# Tuning a minibinder against a cyanobacterial DUF4435 protein

The starting design is an 82-residue helical minibinder, rich in glutamate and arginine, and the modelling cannot place it on its target with any certainty. That target is a DUF4435 domain-containing protein from Cyanobacteriota. Nothing here rests on a binding measurement: every structure and outcome is a prediction.

Target sequence: MSEIKKTIEKSKLIIGEGKEDVILFSQLIEYLEINDIQVIDYEGKDNLNNYLKTLPLIPGFSNLRSLGIARDADESFDDASKSIEGSLRRHKLNEIENLKIEKFILPDNSSPGMLEDLCLKSIHTDEISCIEDFFQCIETSTSRKSNKISKAKIYAWLSTQEHPDKRLGAAAQAGYIKWDNEAFKELTNFIKNL

Starting binder sequence: MSEEEEEEEARRAMAELEREYREIAEEIERASPEEVEKFRERVRKIREKYGEDLSKNRRIRQYFEILEDIVLEEIEKLARRR

Computed backbone of the complex, before any changes:
């Protein structure tokens, strides 16, 4: 049996890389009291091109008026932007009349990085300083350094919360993320203007 | 015809196109290479069915061409699975 793909049920759609992205975007959308945006994941950065290729076959696409595409910048905002634009052009999505298409390249639509970098910017400076001291202490004692430091810092921060075993999305649902923080300004604008 | 009636007719046609091509794509997933001509014929019938809509409505034509390209590619992949 083929896996059932989620249908498009609203006039605005944001697609995100994975479950944590979807939960975080959905929580921010709810905080903003917006009711006409649906969020679906495309199940990993390697699937974005194929998702865009088959997106017009998903039930409800013909009624879609706005499409938001989110992905991490990783090492380069420009490369991520060009990759999305190339996929849109290859699959002719940019040619569809009356379909507004917008990109949001995490963390802030300009910098390299990922979802975790956005969330770290929203954490109080005193807490971040403690977390950075923790990793410095471990590095000094052991010479170990994480090659995924943004994820490691978020995991460390999550472990200090009342319920220390929550993943980032569940933490957002529990109210650990403060959406009024200035760090979310660019993402908020992307959502409001979709 | 009023603008509201034309928009509703176009939206209905686009929804039907989506359904027809989605069904073809789903059937191809379970099909064998011997069924390739069946799917080619269904694509031709869709083009005939919507010919007037395609000639008079640019939005319907753009959507149809995208869907047709997707499905024709899947049909050619099926043909190569011998």
């Amino acid at each position: 049996m083929s896996e059932i793909k989620k249908t498009i049920e609203k006039s605005k759609l944001i697609i995100g890389e994975g479950k944590e992205d979807v939960i975080l975007f959905s929580q921010l959308i709810e905080y903003l009291e917006i009711n006409d945006i649906q969020v679906i994941d495309y199940e990993g950065k390697d699937n974005l091109n194929n998702y865009l290729k088959t997106l017009p076959l998903i039930p409800g696409f013909s009624n879609l008026r706005s499409l938001g595409i989110a992905r991490d910048a990783d090492e380069s905002f420009d490369d991520a932007s060009k990759s999305i634009e190339g996929s849109l052009r290859r699959h002719k999505l940019n040619e569809i009349e009356n379909l507004k298409i917008e990109k949001f390249i995490l963390p802030d639509n300009s910098s390299p990085g990922m979802l975790e970098d956005l969330c770290l910017k929203s954490i109080h400076t005193d807490e971040i300083s403690c977390i950075e001291d923790f990793f410095q202490c471990i590095e000094t004692s052991t010479s170990r350094k994480s090659n995924k430091i943004s994820k490691a810092k978020i995991y460390a921060w999550l472990s200090t919360q009342e319920h220390p075993d929550k993943r980032l999305g569940a933490a957002a649902q529990a109210g650990y993320i403060k959406w009024d923080n200035e760090a979310f300004k660019e993402l908020t604008n992307f959502i409001k203007n979709l | 015809m009023s603008e509201e009636e034309e928009e509703e007719e176009a939206r209905r046609a686009m929804a039907e196109l989506e359904r027809e091509y989605r069904e073809i794509a789903e059937e191809i997933e379970r099909a064998s290479p011997e069924e390739v001509e069946k799917f080619r014929e269904r694509v031709r019938k869709i083009r005939e069915k919507y010919g007037e809509d395609l000639s008079k409505n640019r939005r319907i034509r753009q959507y149809f061409e995208i869907l047709e390209d997707i499905v024709l590619e899947e049909i050619e992949k099926l043909a190569r699975r011998r």

Each round applies one or more mutations to the template, meaning the best design so far. Residues belong to the binder unless they are marked as the target's.

## Round 1: R59H

Q: R59 is in helix 3, with no identifiable partner while the binder's position is uncertain. If I introduce R59H, does binding go down?

A: No, predicted binding holds about steady. Trading the long, positive arginine for a shorter, mostly neutral histidine still leaves the binder without a settled position, so there are no contacts to interpret. The starting design remains the template.

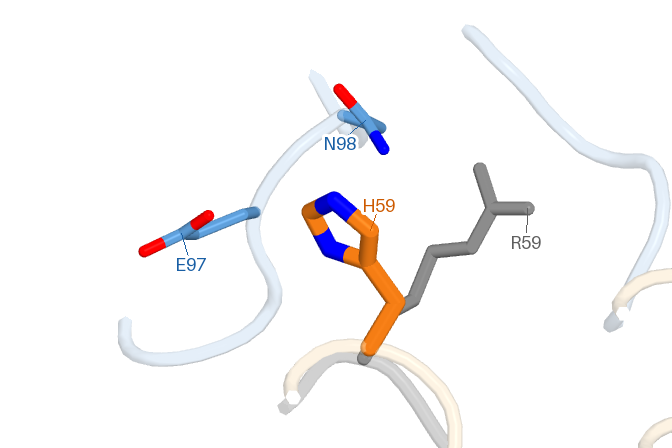
R59H with target residues E97 and N98, showing the old side chain in gray, the new one in orange and the target's residues in blue. The close-ups each come from a single predicted structure, whose polar contacts are dashed; the text follows the consensus of the predictions, so the two can differ.

## Round 2: E18S

Q: E18, in helix 1, likewise has no contacts that can be assigned. Is binding lost with E18S?

A: No, the prediction is a large gain. The binder now takes a definite position, with S18 hydrogen bonding to the backbone of target P56. Serine probably lets the helix approach closely and offers a hydroxyl at short range, where glutamate would need more room and water around its charge. E18S joins the template.

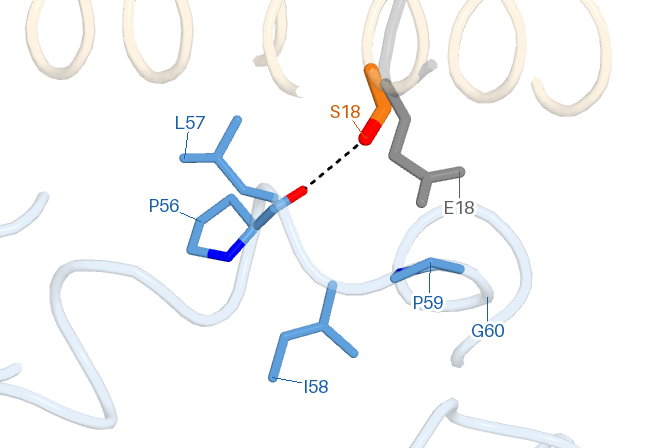
E18S beside the target stretch from P56 to G60.

## Round 3: R22I

Q: One turn along helix 1, R22 lies against target L57 and P59 and hydrogen bonds to that leucine's backbone. Should R22I be avoided?

A: Yes, modelled binding drops. Isoleucine still touches target L57 and P59, but its side chain cannot hydrogen bond, and the link from S18 to target P56 goes too. Arginine seems to suit this spot because its hydrocarbon stem packs while its polar tip holds the backbone. R22 stays.

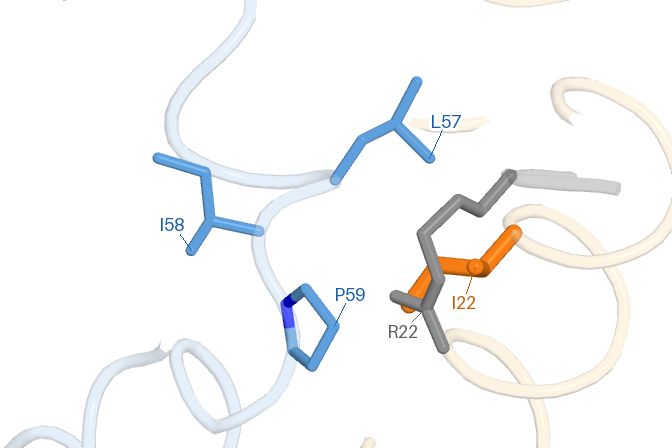
R22I with target L57, I58 and P59.

## Round 4: L67A

Q: L67, in helix 3, rests on target P56 and L57. The claim is that L67A would impair recognition of the target. True?

A: True, recognition is predicted to suffer. Alanine only grazes target L57. S18 loses its hydrogen bond to target P56, and Y63 leaves target S62, which M14 now touches. A lone methyl group is probably too small to cover this hydrophobic patch, so the mutation is dropped.

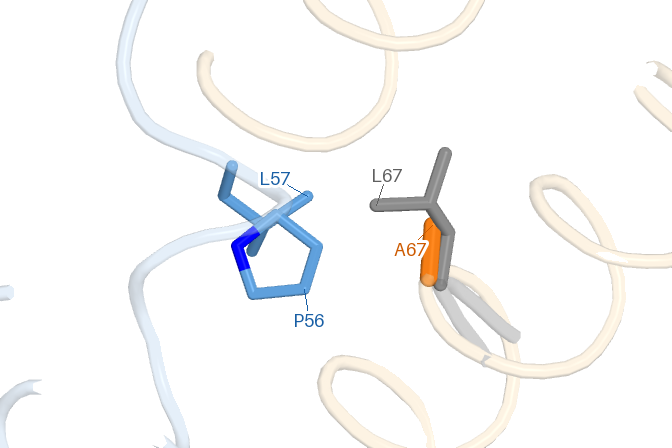
L67A with target P56 and L57.

## Round 5: Y63F and L67V

Q: In helix 3, Y63 hydrogen bonds to the backbone of target P56 and contacts target P56, F61 and S62, while L67 covers target P56 and L57. If I introduce Y63F and L67V together, does binding go down?

A: No, computed binding goes up sharply. F63 gives up the hydrogen bond and the contact with target S62 but stays against target P56 and F61. V67 still reaches target P56 and L57, which alanine could not manage. Along helix 1, R11 gains a hydrogen bond to the backbone of target L64, M14 meets target S62, and E29 meets target M1.

Trimming these side chains while keeping them hydrophobic may let the helices seat more snugly. Neither mutation is tested alone, so the credit belongs to the pair, and both enter the template.

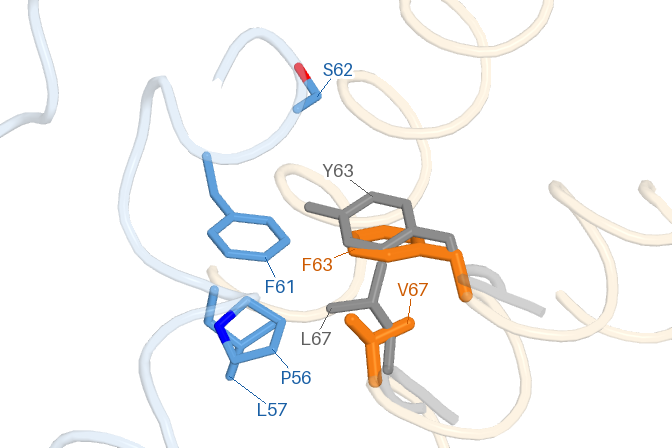
Y63F and L67V with target P56, L57, F61 and S62.

## Round 6: I66L

Q: I66, in helix 3, nestles among target P56, K92 and I96. Is binding lost with I66L?

A: Yes, predicted binding declines steeply. Leucine keeps target P56 and I96 but misses target K92. Farther away, E7 loses its hydrogen bond to target N98, and R11 loses its hold on target L64 and R65. A new hydrogen bond from Q62 to the backbone of target E95 does not compensate.

Leucine and isoleucine are isomers, so the likely cause is shape: moving the branch point may shift how the whole binder sits. I66 stays.

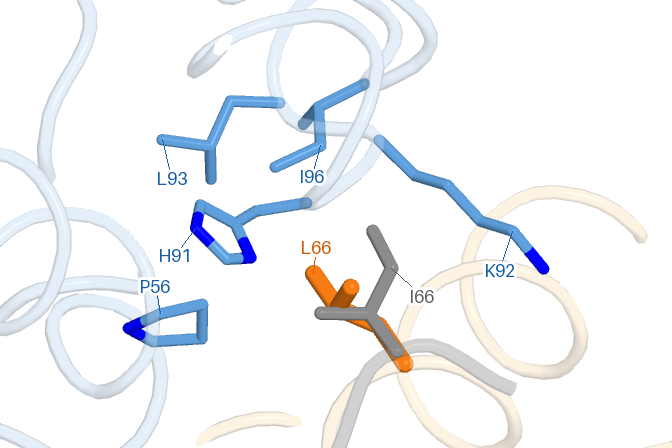
I66L among target P56, H91, K92, L93 and I96.

## Round 7: E7D

Q: E7, early in helix 1, touches target N98 and hydrogen bonds to it. Should E7D be avoided?

A: No, it boosts predicted binding. Aspartate keeps a hydrogen bond to target N98 and adds a salt bridge with target R65. Elsewhere, R22 gains packing against target L57, while R11 comes away from target N63. The charge is unchanged, so the shorter side chain probably just positions it better. E7D is carried forward.

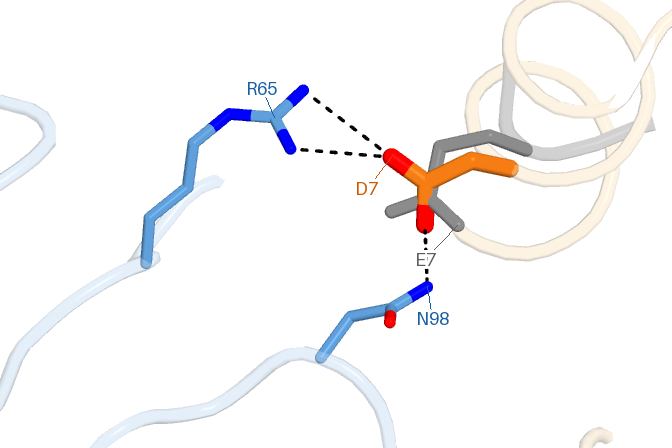
E7D with target R65 and N98.

## Round 8: E26L

Q: E26, in helix 1, has no lasting contact with the target. Is it true that E26L would impair recognition?

A: Not true; modelled recognition stays about level. Leucine finds no steady partner either, and a hydrophobic group presumably offers little with nothing to bury against. A salt bridge appears between E8 and target R65 without clear benefit. The template is unchanged.

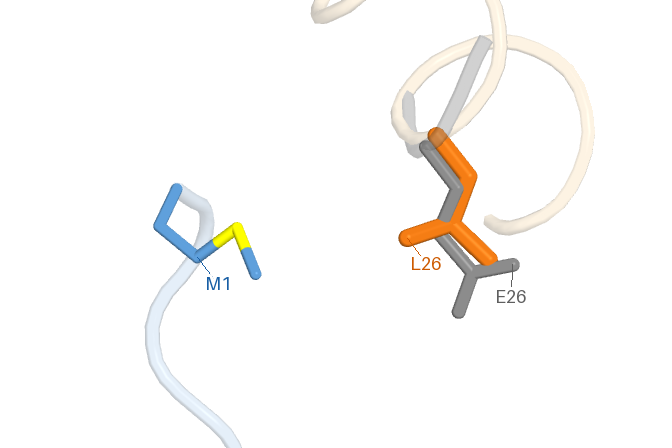
E26L with target M1.

## Round 9: S18F

Q: S18, in helix 1, hydrogen bonds to the backbone of target P56. If I introduce S18F, does binding go down?

A: Yes, it drops heavily in the prediction, and the binder can no longer be placed reliably. Phenylalanine removes the hydroxyl and adds a bulky ring. Since glutamate here also leaves the binder unsettled, the site appears to need a small residue, a short-range hydrogen bond donor, or both. S18 stays.

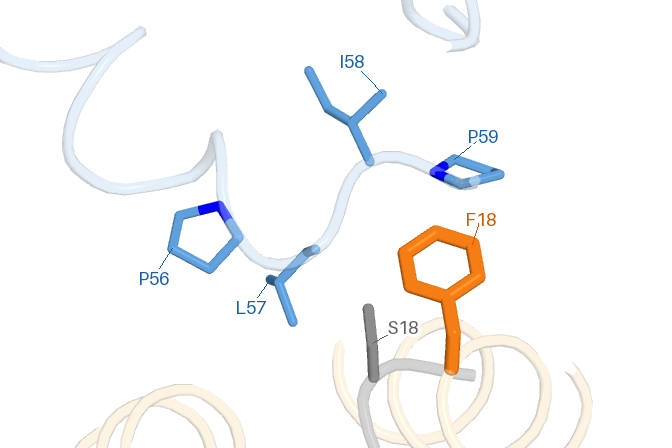
S18F with target P56, L57, I58 and P59.

## Round 10: A15G and K38R

Q: A15, in helix 1, just brushes target S62, and K38, in helix 2, has no regular partner on the target. Is binding lost with A15G plus K38R?

A: No, it is expected to be preserved. G15 still brushes target S62, and R38 remains unengaged, which may be why little changes. Contacts form between E8 and target R65, R11 and target N63, and E74 and target M1, while R22 loses its packing against target L57. Neither mutation is kept.

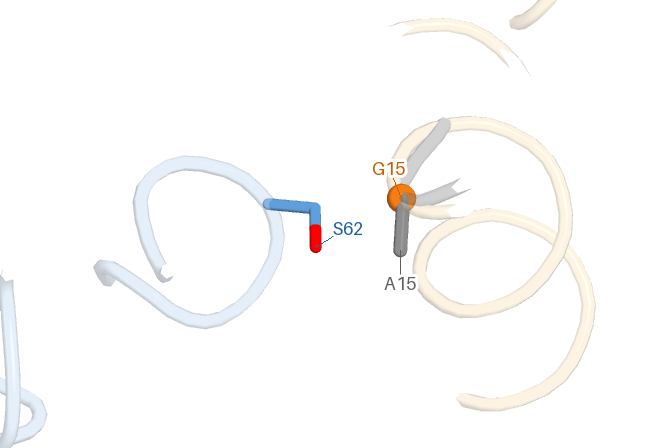
A15G with target S62.

## Round 11: I24V and Q62F

Q: I24, in helix 1, makes no consistent target contact. Q62, in helix 3, leans on target E95 and hydrogen bonds to its backbone and side chain. Should I24V with Q62F be avoided?

A: Not necessarily; the pair is computed to be neutral. V24 stays out of the interface, and F62 trades the hydrogen bonds for packing against target K92 and E95. E8 pairs with target R65 and I70 reaches target T54, but R58 loses its salt bridge to target E97. The gains and losses may roughly cancel. The template stands.

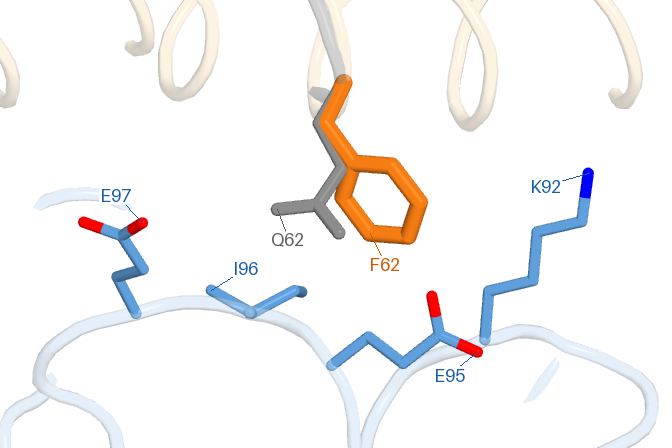
Q62F with target K92, E95, I96 and E97.

## Round 12: R30G and Q62L

Q: R30, in helix 1, only skims target M1, while Q62 has its hydrogen bonds and packing with target E95. The claim is that R30G plus Q62L would impair recognition. True?

A: Not true; predicted recognition hardly moves. G30 has no stable contact, and L62 rests against target E95. Glutamine, phenylalanine and leucine all touch that residue, which suggests that the hydrogen bonds at position 62 are dispensable, although each replacement comes with a second mutation. Neither change is adopted.

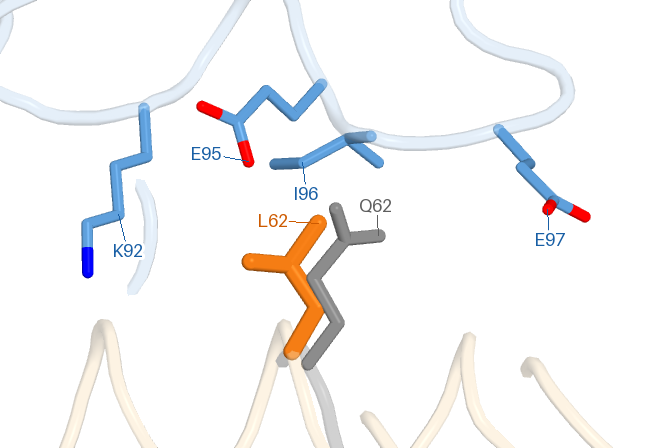
Q62L with target K92, E95, I96 and E97.

## Round 13: D7T and E29L

Q: D7 forms a salt bridge with target R65 and a hydrogen bond with target N98. At the far end of helix 1, E29 hydrogen bonds to the backbone of target M1. If I introduce D7T and E29L, does binding go down?

A: Yes, modelled binding falls a long way. T7 holds nothing steadily, and L29 touches target M1 without the hydrogen bond. R11 also loses its packing against target S62 and its bonds to the backbone of target S62 and L64, though R59 gains a salt bridge with target E97.

Removing the negative charge at position 7 plausibly unravels the polar network around R11, but the effect of E29L cannot be separated out. Both mutations are discarded.

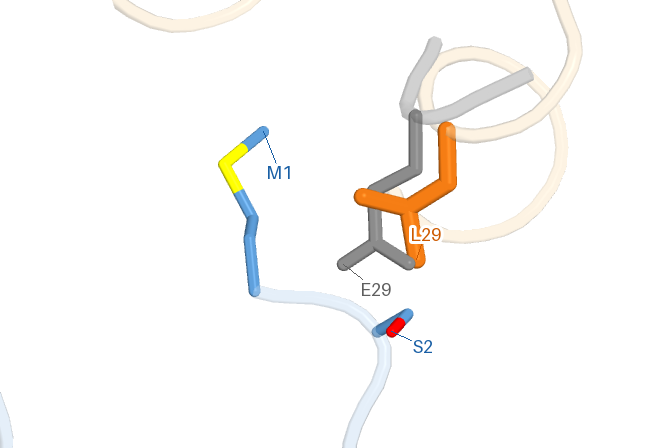
E29L with target M1 and S2.

## Round 14: A15G

Q: The template still has A15 in light contact with target S62. Is binding lost with A15G alone?

A: No, it is preserved in the prediction. Glycine makes a similarly faint contact, and R11 picks up target N63. The alanine methyl seems to add little to the interface, and glycine's usual cost to a helix does not show in this outcome. A15 stays.

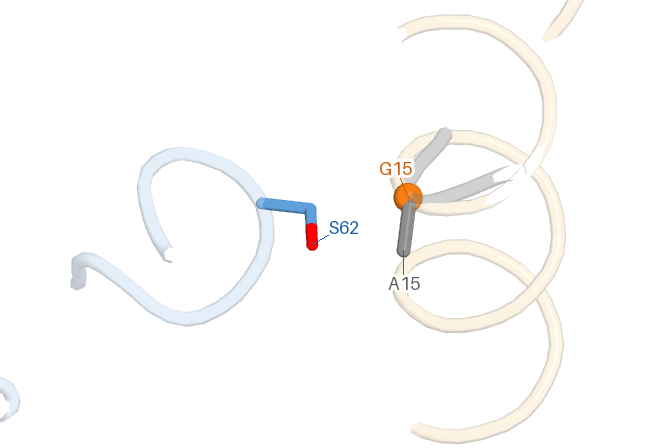
A15G on its own, with target S62.

## Round 15: E20D

Q: E20, in helix 1, has no persistent contact with the target. Should E20D be avoided?

A: Not necessarily; its predicted effect is neutral. D20 does not engage the target either. The same substitution helps at position 7, probably because a positive partner is within reach there. The template keeps E20.

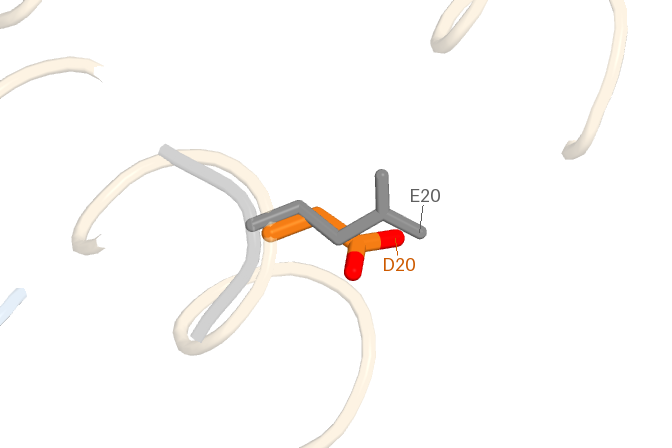
E20D, with no target residue near enough to draw.

## Round 16: K38R

Q: K38 sits in helix 2, clear of the interface. Is it true that K38R alone would impair recognition?

A: Not true; computed recognition stays steady. Arginine keeps the positive charge and is equally out of contact, so the target probably sees no difference. The template is left as it is.

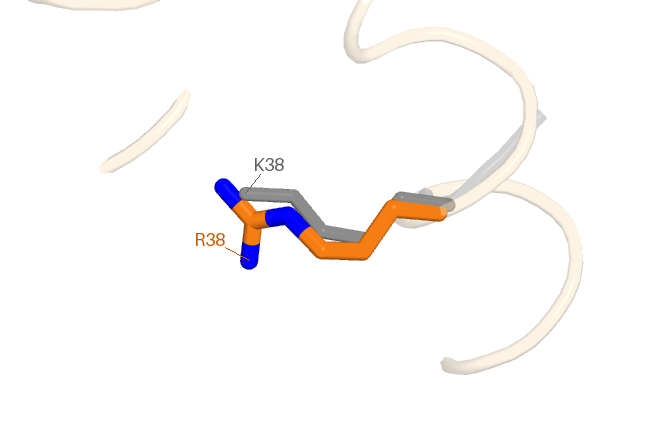
K38R, with no target residue close enough to show.

## The resulting design

The best design is the template from round 7, carrying E7D, E18S, Y63F and L67V. It is predicted to bind far better than the start, through a confidently modelled interface on helices 1 and 3.

Final binder sequence: MSEEEEDEEARRAMAELSREYREIAEEIERASPEEVEKFRERVRKIREKYGEDLSKNRRIRQFFEIVEDIVLEEIEKLARRR

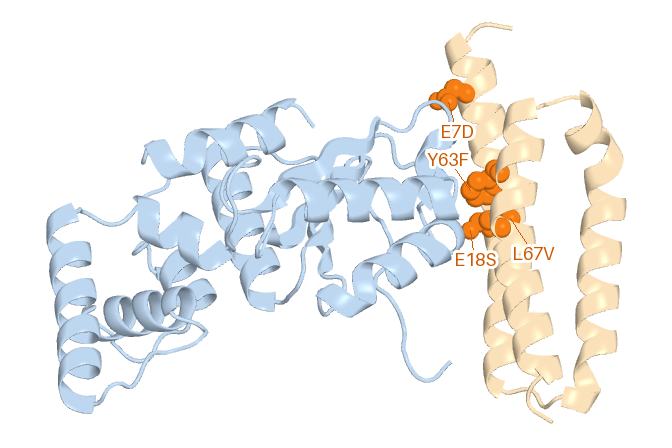
The whole final complex, with the target in pale blue, the binder in pale orange and the side chains that differ from the start as orange spheres.

## What this target wants from a binder

The predictions favor a closely fitted hydrophobic cover over target P56 and its neighbors L57, F61 and I96. Helix 3 supplies it with aromatic F63 and branched I66, V67 and I70, with F63 and V67 supported as a pair.

They also favor hydrogen bonds from helix 1 to the target's backbone: a small serine at 18, a long arginine at 22, and R11 reaching target S62, L64 and N98. A short acid at position 7 links target R65 and N98. Around the edge, E29 bonds to target M1, and R58 and E73 form salt bridges with target E97 and K53 respectively, though none of these is tested alone.

The changes to avoid, by these predictions, are glutamate or a bulky ring at 18, isoleucine at 22, leucine at 66, alanine at 67, and losing the acids at 7 and 29 together. Position 62 appears tolerant, and the mutations tried at positions with little or no target contact bring no predicted gain.